Engineer: The target is a DUF892 family protein from Nitrobacteraceae: MTAMAHSVAGDEILKNTFANNVFENFEIAAYKSLLARCGAAGMPEAKAPLEASLKEEQRMAAWIDSKVEKVTMEFLSHRRQAA

The starting minibinder is: SDDDEAALAAALEMVRRRLKRLEILIKYWKKIFLDNDDVNSEVAEKVYNQYIFHYKVLKPIGIKIYEKLLQ

Structure prediction before any mutation:
Amino acid sequence: MTAMAHSVAGDEILKNTFANNVFENFEIAAYKSLLARCGAAGMPEAKAPLEASLKEEQRMAAWIDSKVEKVTMEFLSHRRQAA
Amino acid sequence: SDDDEAALAAALEMVRRRLKRLEILIKYWKKIFLDNDDVNSEVAEKVYNQYIFHYKVLKPIGIKIYEKLLQ
Repeated sequence: MTAMAHSVAGDEILKNTFANNVFENFEIAAYKSLLARCGAAGMPEAKAPLEASLKEEQRMAAWIDSKVEKVTMEFLSHRRQAA
Repeated sequence: SDDDEAALAAALEMVRRRLKRLEILIKYWKKIFLDNDDVNSEVAEKVYNQYIFHYKVLKPIGIKIYEKLLQ
């Protein structure tokens, strides 16, 4: 039960890691759109903080991409132990 | 002006929707991070911290937009 529960939780993390990586372009576009809206609304003070969020989204996308193999191998290792 | 108010209202609505999404994601990934202690926990902690960072950036911007709408 515990091993099966951990296997299910590990699979969920793996699936959500992939889903998060897939939606990176949508998140980047959302921040770019918000930057434009704040500019049109006369809020130049929002530019630097929103650009920081955009940069962090891009950095996180690269980090997740570098971790996909490791997350997958850890999941497969747990399945062998549970079998 | 009315055009400025419409632009501020649209920006505020976009920020509010994103903050609500971030609150859900923060709660979800916090639970995953705290319930695990392996490499999956490392990934979950990083994702959780990313969402916290974005929330901390967006929340003050939402407050500022709301304050401008009250003027």

Analyst: Every structure and outcome here is a computed prediction, with no experimental confirmation.

Engineer: Does K46V, in the binder's second helix, leave its affinity intact?

Analyst: Yes, predicted affinity is intact. Lysine rests against target Met60 and Trp63, while the shorter valine reaches only Trp63. The Met60 contact therefore seems dispensable here. With nothing gained, the starting design stays.

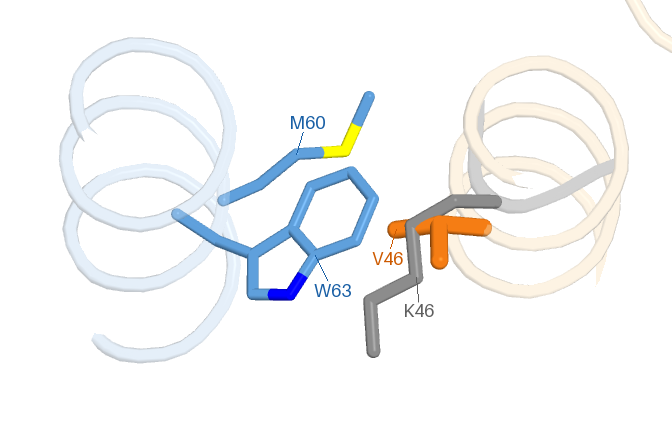
K46V beside target Met60 and Trp63, with the old side chain gray, the new one orange and target residues blue. Here and below, any dashes link polar atoms that lie close in one sampled model; only those that persist from model to model count as bonds in the text.

Engineer: How would you characterise the impact of R18Y, in the first helix, on the bound state?

Analyst: Its modelled stability is about the same, so arginine stays. Binder Arg18 forms a salt bridge with target Glu27 and a hydrogen bond to Tyr31. Tyrosine cannot supply that charge, but its placement is uncertain, so the contacts don't explain the tolerance.

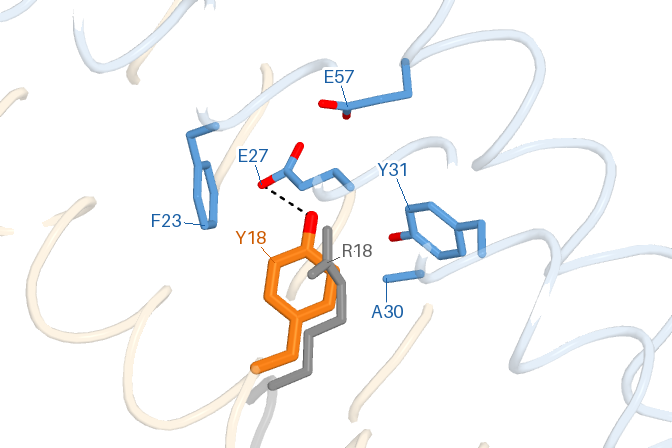
R18Y with target Phe23, Glu27, Ala30, Tyr31 and Glu57.

Engineer: Does the second-helix mutant V43I+H54Q outperform the starting design at binding?

Analyst: No, they are predicted to perform alike, and neither replacement is kept. Isoleucine still touches target Trp63 and trades Thr17 for Val71. Glutamine preserves histidine's hydrogen bonds to target Tyr31, Ser53 and Glu57, plausibly because it too can both donate and accept them.

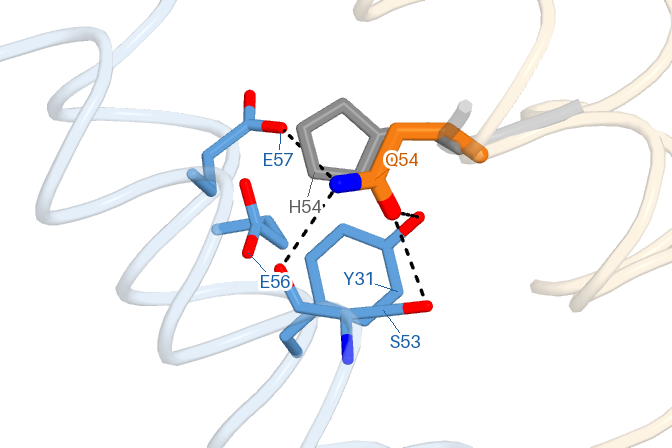
H54Q with target Tyr31, Ser53, Glu56 and Glu57.

Engineer: Does K46R leave affinity intact?

Analyst: Predicted affinity actually increases. Arginine keeps lysine's contacts with target Met60 and Trp63 and adds a salt bridge to Glu56. Its longer reach and broad charged group probably make that pairing easier. This becomes the best design so far.

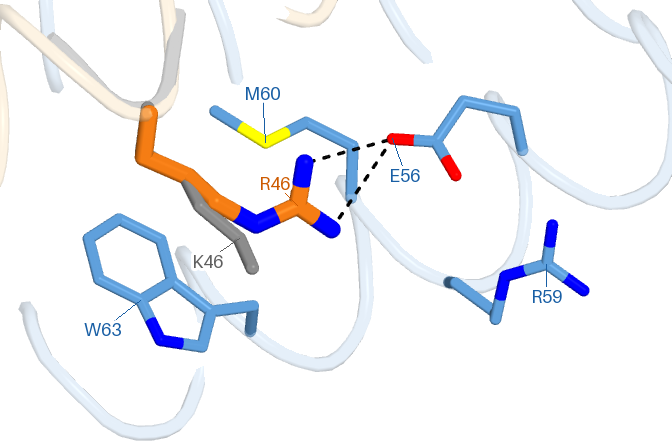
K46R with target Glu56, Arg59, Met60 and Trp63.

Engineer: How does Q50H, one turn further along, affect the bound state?

Analyst: The modelled bound state is stabilised, and Q50H is carried forward. Glutamine leans on target Met60. Histidine retains that contact, lies against Glu56 and Glu57, and hydrogen-bonds to Glu56. A polar ring seems well suited to this boundary between greasy and acidic surfaces.

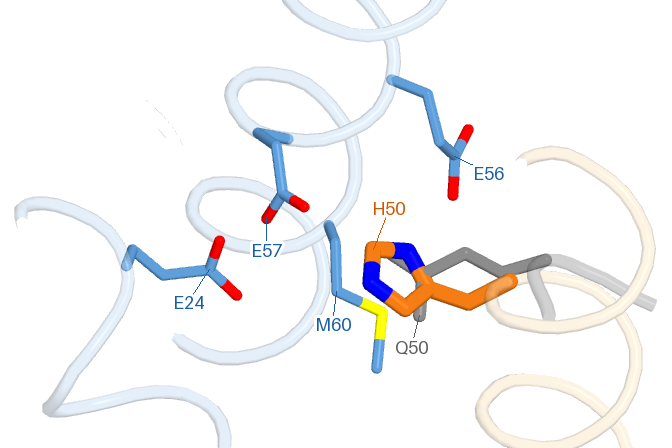
Q50H with target Glu24, Glu56, Glu57 and Met60.

Engineer: Does the H50L mutant outperform the best design so far?

Analyst: No, it is predicted to underperform, so histidine stays. Leucine touches target Glu56 and Met60 but cannot make the hydrogen bond. Binder Arg46 also loses its salt bridge to target Glu56 and its contact with Met60. Hydrophobic bulk alone appears insufficient beside these carboxylates.

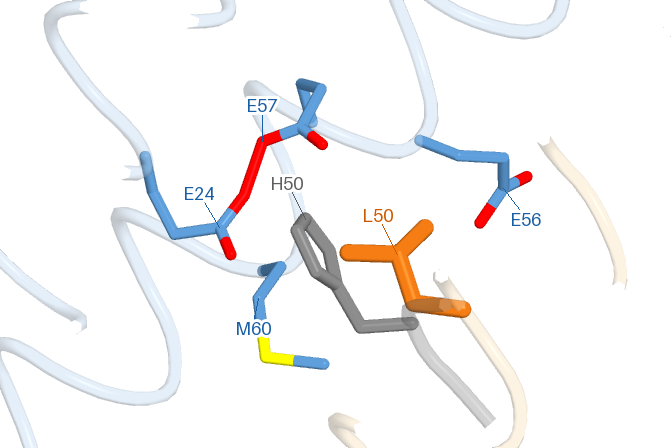
H50L with target Glu24, Glu56, Glu57 and Met60.

Engineer: Is affinity intact after D4Q+A10S, early in the first helix?

Analyst: It is actually predicted to rise, and both replacements are kept. The old residues only graze the target. Glutamine now sits against target Ala41 and hydrogen-bonds to its backbone, while serine's hydroxyl bonds to target Arg37. Binder Lys68 also gains a salt bridge to target Glu45. Either replacement, or both, could be responsible.

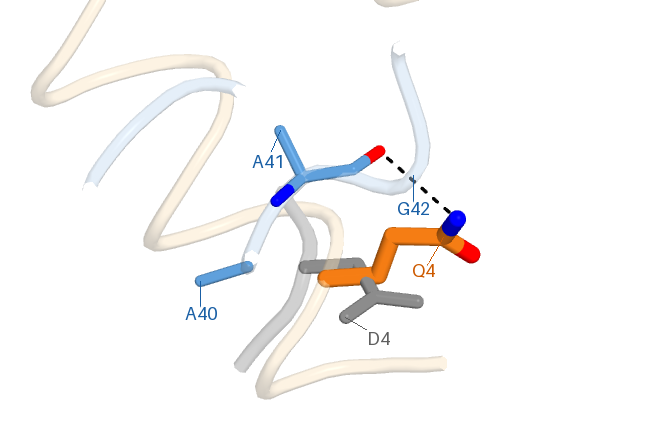
D4Q with target Ala40, Ala41 and Gly42.

Engineer: What does V47S, in the second helix, do to the bound state?

Analyst: Its computed stability is essentially unaltered. Valine contacts target Met60, whereas the small, polar serine hardly reaches Met60 or Asn20. That suggests valine's packing contributes little, but serine offers no advantage and is not kept.

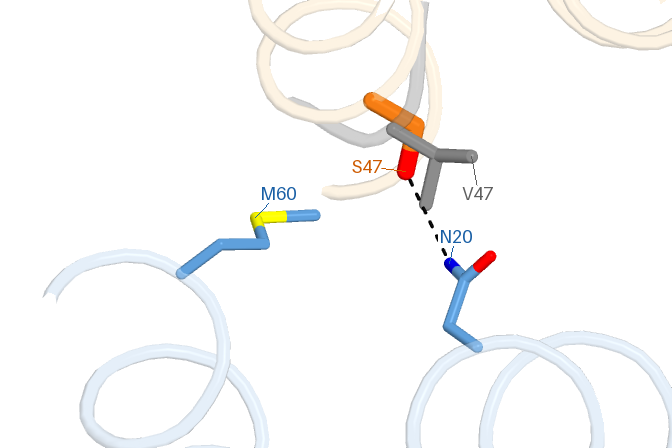
V47S with target Asn20 and Met60.

Engineer: Does L8H, in the first helix, beat the best design so far at binding?

Analyst: No, it is predicted to bind far worse, so leucine stays. Leucine nestles against target Ala41 and Met43; histidine instead hydrogen-bonds to Arg37. Binder Ser10 loses its own bond to that arginine, and binder Ala7 leaves target Ala40 and Ala41. The polar ring seems to unsettle how this helix sits.

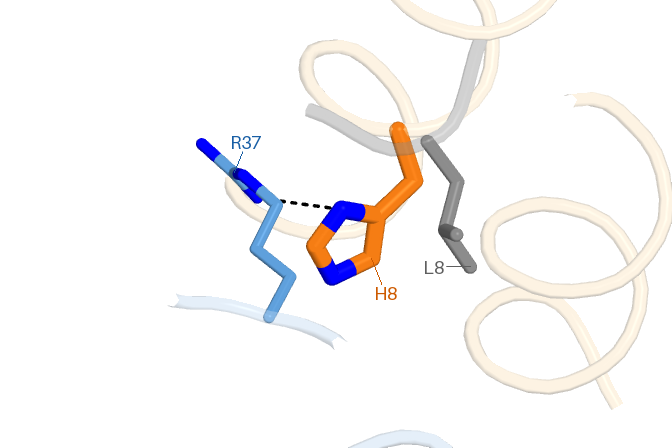
L8H with target Arg37, the old binder laid onto the new pose.

Engineer: Does Y51H+I61H, both in the second helix, leave affinity intact?

Analyst: No, predicted affinity drops sharply, and the pair is discarded. Binder His51 keeps tyrosine's hydrogen bond to target Asn20 and adds contact with Phe23. Binder His61 abandons isoleucine's partners, target Ala46 and Leu50, for Pro49. The salt bridge from binder Arg46 also disappears. Polarity on a hydrophobic patch may hurt, but neither replacement is isolated.

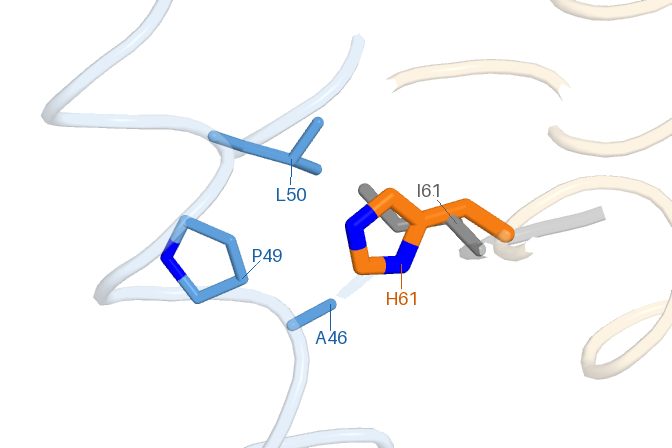
I61H with target Ala46, Pro49 and Leu50.

Engineer: How would you characterise the impact of H50N+I65R, in the same helix?

Analyst: The modelled bound state is strongly destabilised, so neither is kept. Beforehand, binder His50 hydrogen-bonds to target Glu56, and binder Ile65 touches target Met43. The mutant has no reliable placement. Losing the ring or putting charge beside methionine could be costly, but that is conjecture.

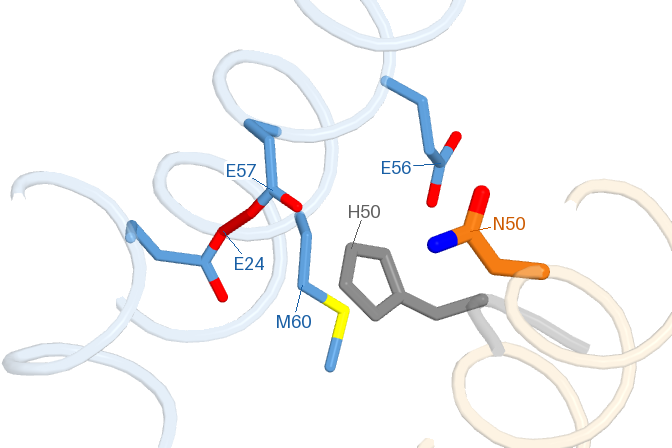
H50N with target Glu24, Glu56, Glu57 and Met60, the mutant laid onto the earlier design's pose.

Engineer: Does V43K+V47L, early in the second helix, outperform the best design so far?

Analyst: Yes, it is predicted to bind better, and both are carried forward. Lysine keeps valine's contact with target Trp63, gives up Ile13 and Thr17, and hydrogen-bonds to Asn20. Leucine, like the valine it replaces, meets target Met60. Binder Arg21 and Leu25 gain contact with target Phe23, while binder Glu42 loses its salt bridge to target Lys67. The benefit may lie in this broader rearrangement, and neither replacement can take sole credit.

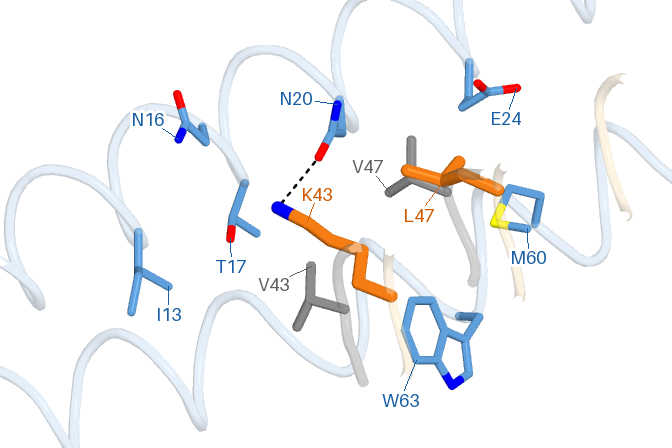
V43K+V47L with target residues including Ile13, Thr17, Asn20, Met60 and Trp63.

Engineer: Does L8A leave the binder's affinity intact?

Analyst: Yes, predicted affinity holds, although alanine loses target Met43 and only brushes Ala41. Leucine stays, but its bulk appears unnecessary. The L8H penalty thus probably comes from what histidine introduces, more than from lost leucine packing.

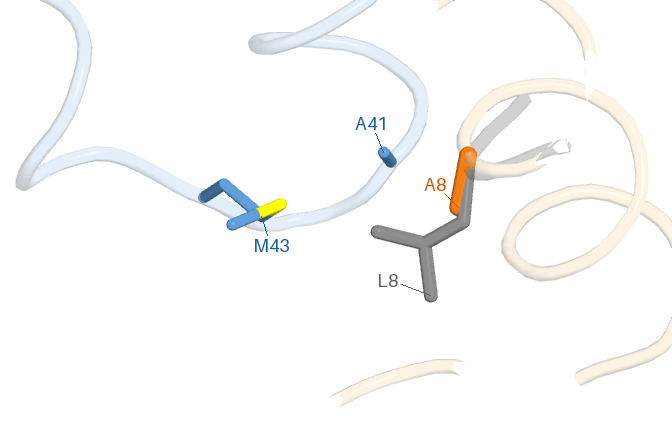
L8A with target Ala41 and Met43.

Engineer: How does H54Q on its own affect the bound state?

Analyst: Its predicted stability is unaltered. Glutamine again reproduces the hydrogen bonds to target Tyr31, Ser53 and Glu57, and also bonds to the Ser53 backbone. The polar network may matter more than the ring. Histidine remains.

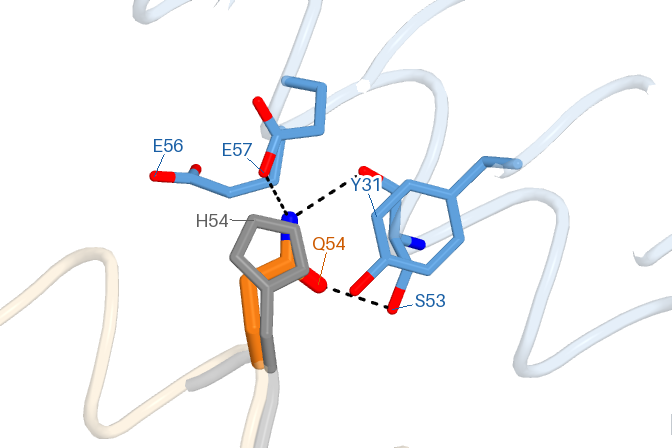
H54Q among target Tyr31, Ser53, Glu56 and Glu57.

Engineer: Does the I61V mutant outperform the best design so far?

Analyst: No, they are expected to bind alike, so isoleucine stays. Valine touches target Pro49 in place of Ala46 and Leu50. Histidine makes the same switch in Y51H+I61H, so that switch alone is unlikely to explain the pair's large penalty. Unlike histidine, valine keeps this position hydrophobic.

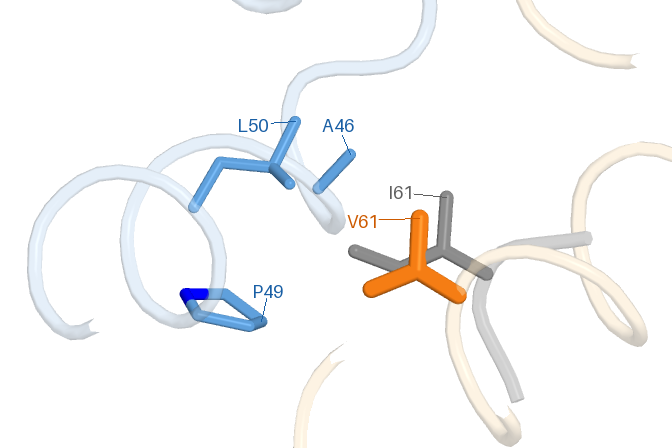
I61V with target Ala46, Pro49 and Leu50.

Engineer: Is affinity intact when those are combined as H54Q+I61V?

Analyst: Yes, computed affinity is intact, though neither is adopted. Glutamine bonds to target Ser53 and Glu57 but now touches Tyr31 without a hydrogen bond. Valine meets target Pro49 and Leu50. The interface seems to absorb both conservative replacements together.

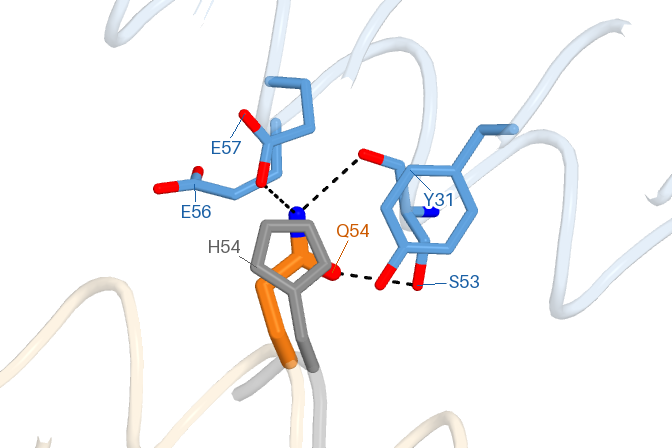
H54Q, from the double mutant, with target Tyr31, Ser53, Glu56 and Glu57.

Engineer: What is the impact of M14R+K68G, one in each helix, on the bound state?

Analyst: It is predicted to be greatly destabilised, and both are rejected. Methionine lies against target Ala30, Leu34 and Arg37; arginine keeps only Arg37, bringing positive charges together. Glycine removes lysine's contact with target Met43 and its salt bridge to Glu45, and generally weakens helices. Either replacement could account for the loss.

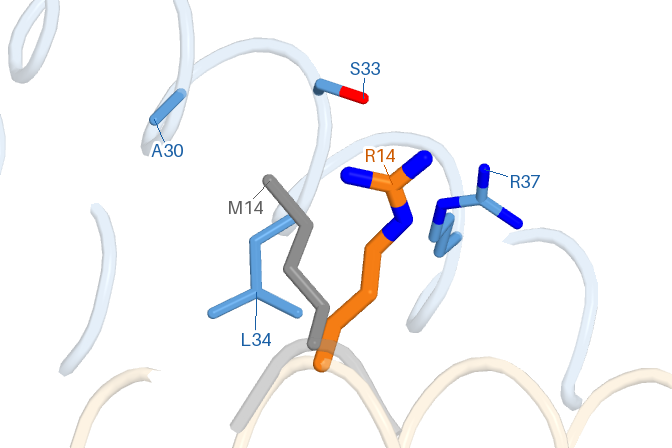
M14R with target Ala30, Ser33, Leu34 and Arg37.

Engineer: Does W29E, in the first helix, outperform the best design so far?

Analyst: No, predicted binding is similar, and tryptophan stays. It only skims target Asn20, and glutamate finds no lasting partner. Binder Tyr51 loses a hydrogen bond to target Glu24 without evident cost. Tolerance of such different chemistry suggests position 29 is peripheral in this design.

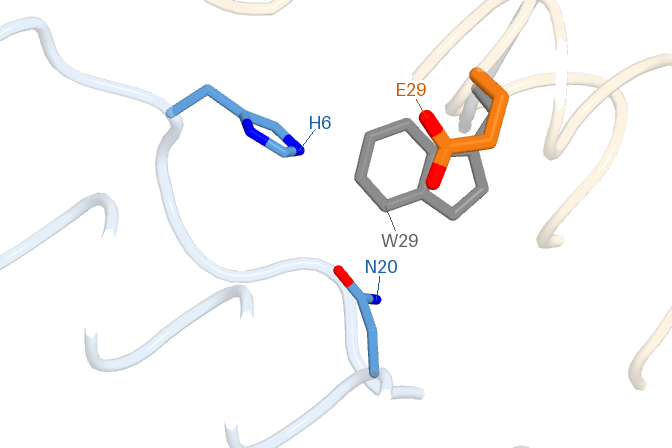
W29E with target His6 and Asn20.

Engineer: Which design is best overall?

Analyst: The one carrying D4Q+A10S+V43K+K46R+V47L+Q50H. It is predicted to bind far better than the start, with a confidently modelled interface. Its sequence is: SDDQEAALASALEMVRRRLKRLEILIKYWKKIFLDNDDVNSEKAERLYNHYIFHYKVLKPIGIKIYEKLLQ

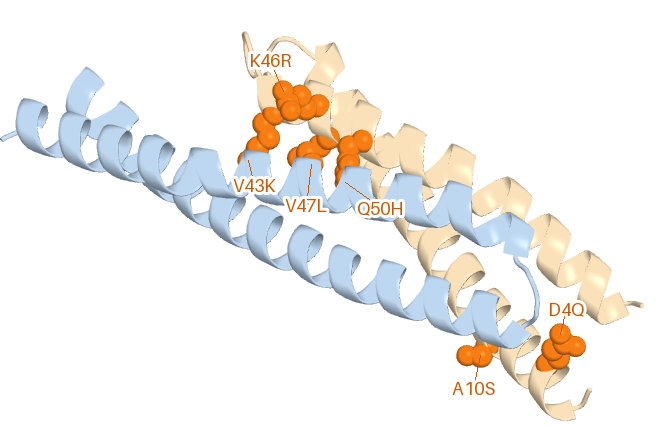
The final complex, with the target pale blue, the binder pale orange and side chains that differ from the start as orange spheres.

Engineer: What does this target want from a binder?

Analyst: The predictions favor hydrogen-bonding side chains facing the target's acidic patch of Glu24, Glu56 and Glu57: histidine at binder position 50, and histidine or glutamine at 54. Arginine is preferred at binder position 46, although its salt bridge is absent from the final complex. Binder Lys43 and Leu47 are favored as a pair, covering target Asn20, Trp63 and Met60. So are binder Gln4 and Ser10, beside target Ala41 and Arg37.

Elsewhere, the favored design keeps hydrophobic packing: binder Met14 against target Ala30 and Leu34, binder Ile61 near target Leu50, where valine also serves, and binder Ile65 against target Met43. Binder Lys68 pairs with target Glu45.

The predictions disfavor histidine at binder position 8, where leucine or alanine fits, and leucine at 50. They also argue against Y51H+I61H, H50N+I65R and M14R+K68G. Each of those pairs puts a polar or charged group at a hydrophobic contact, a pattern worth avoiding even though the individual replacements' shares are unresolved.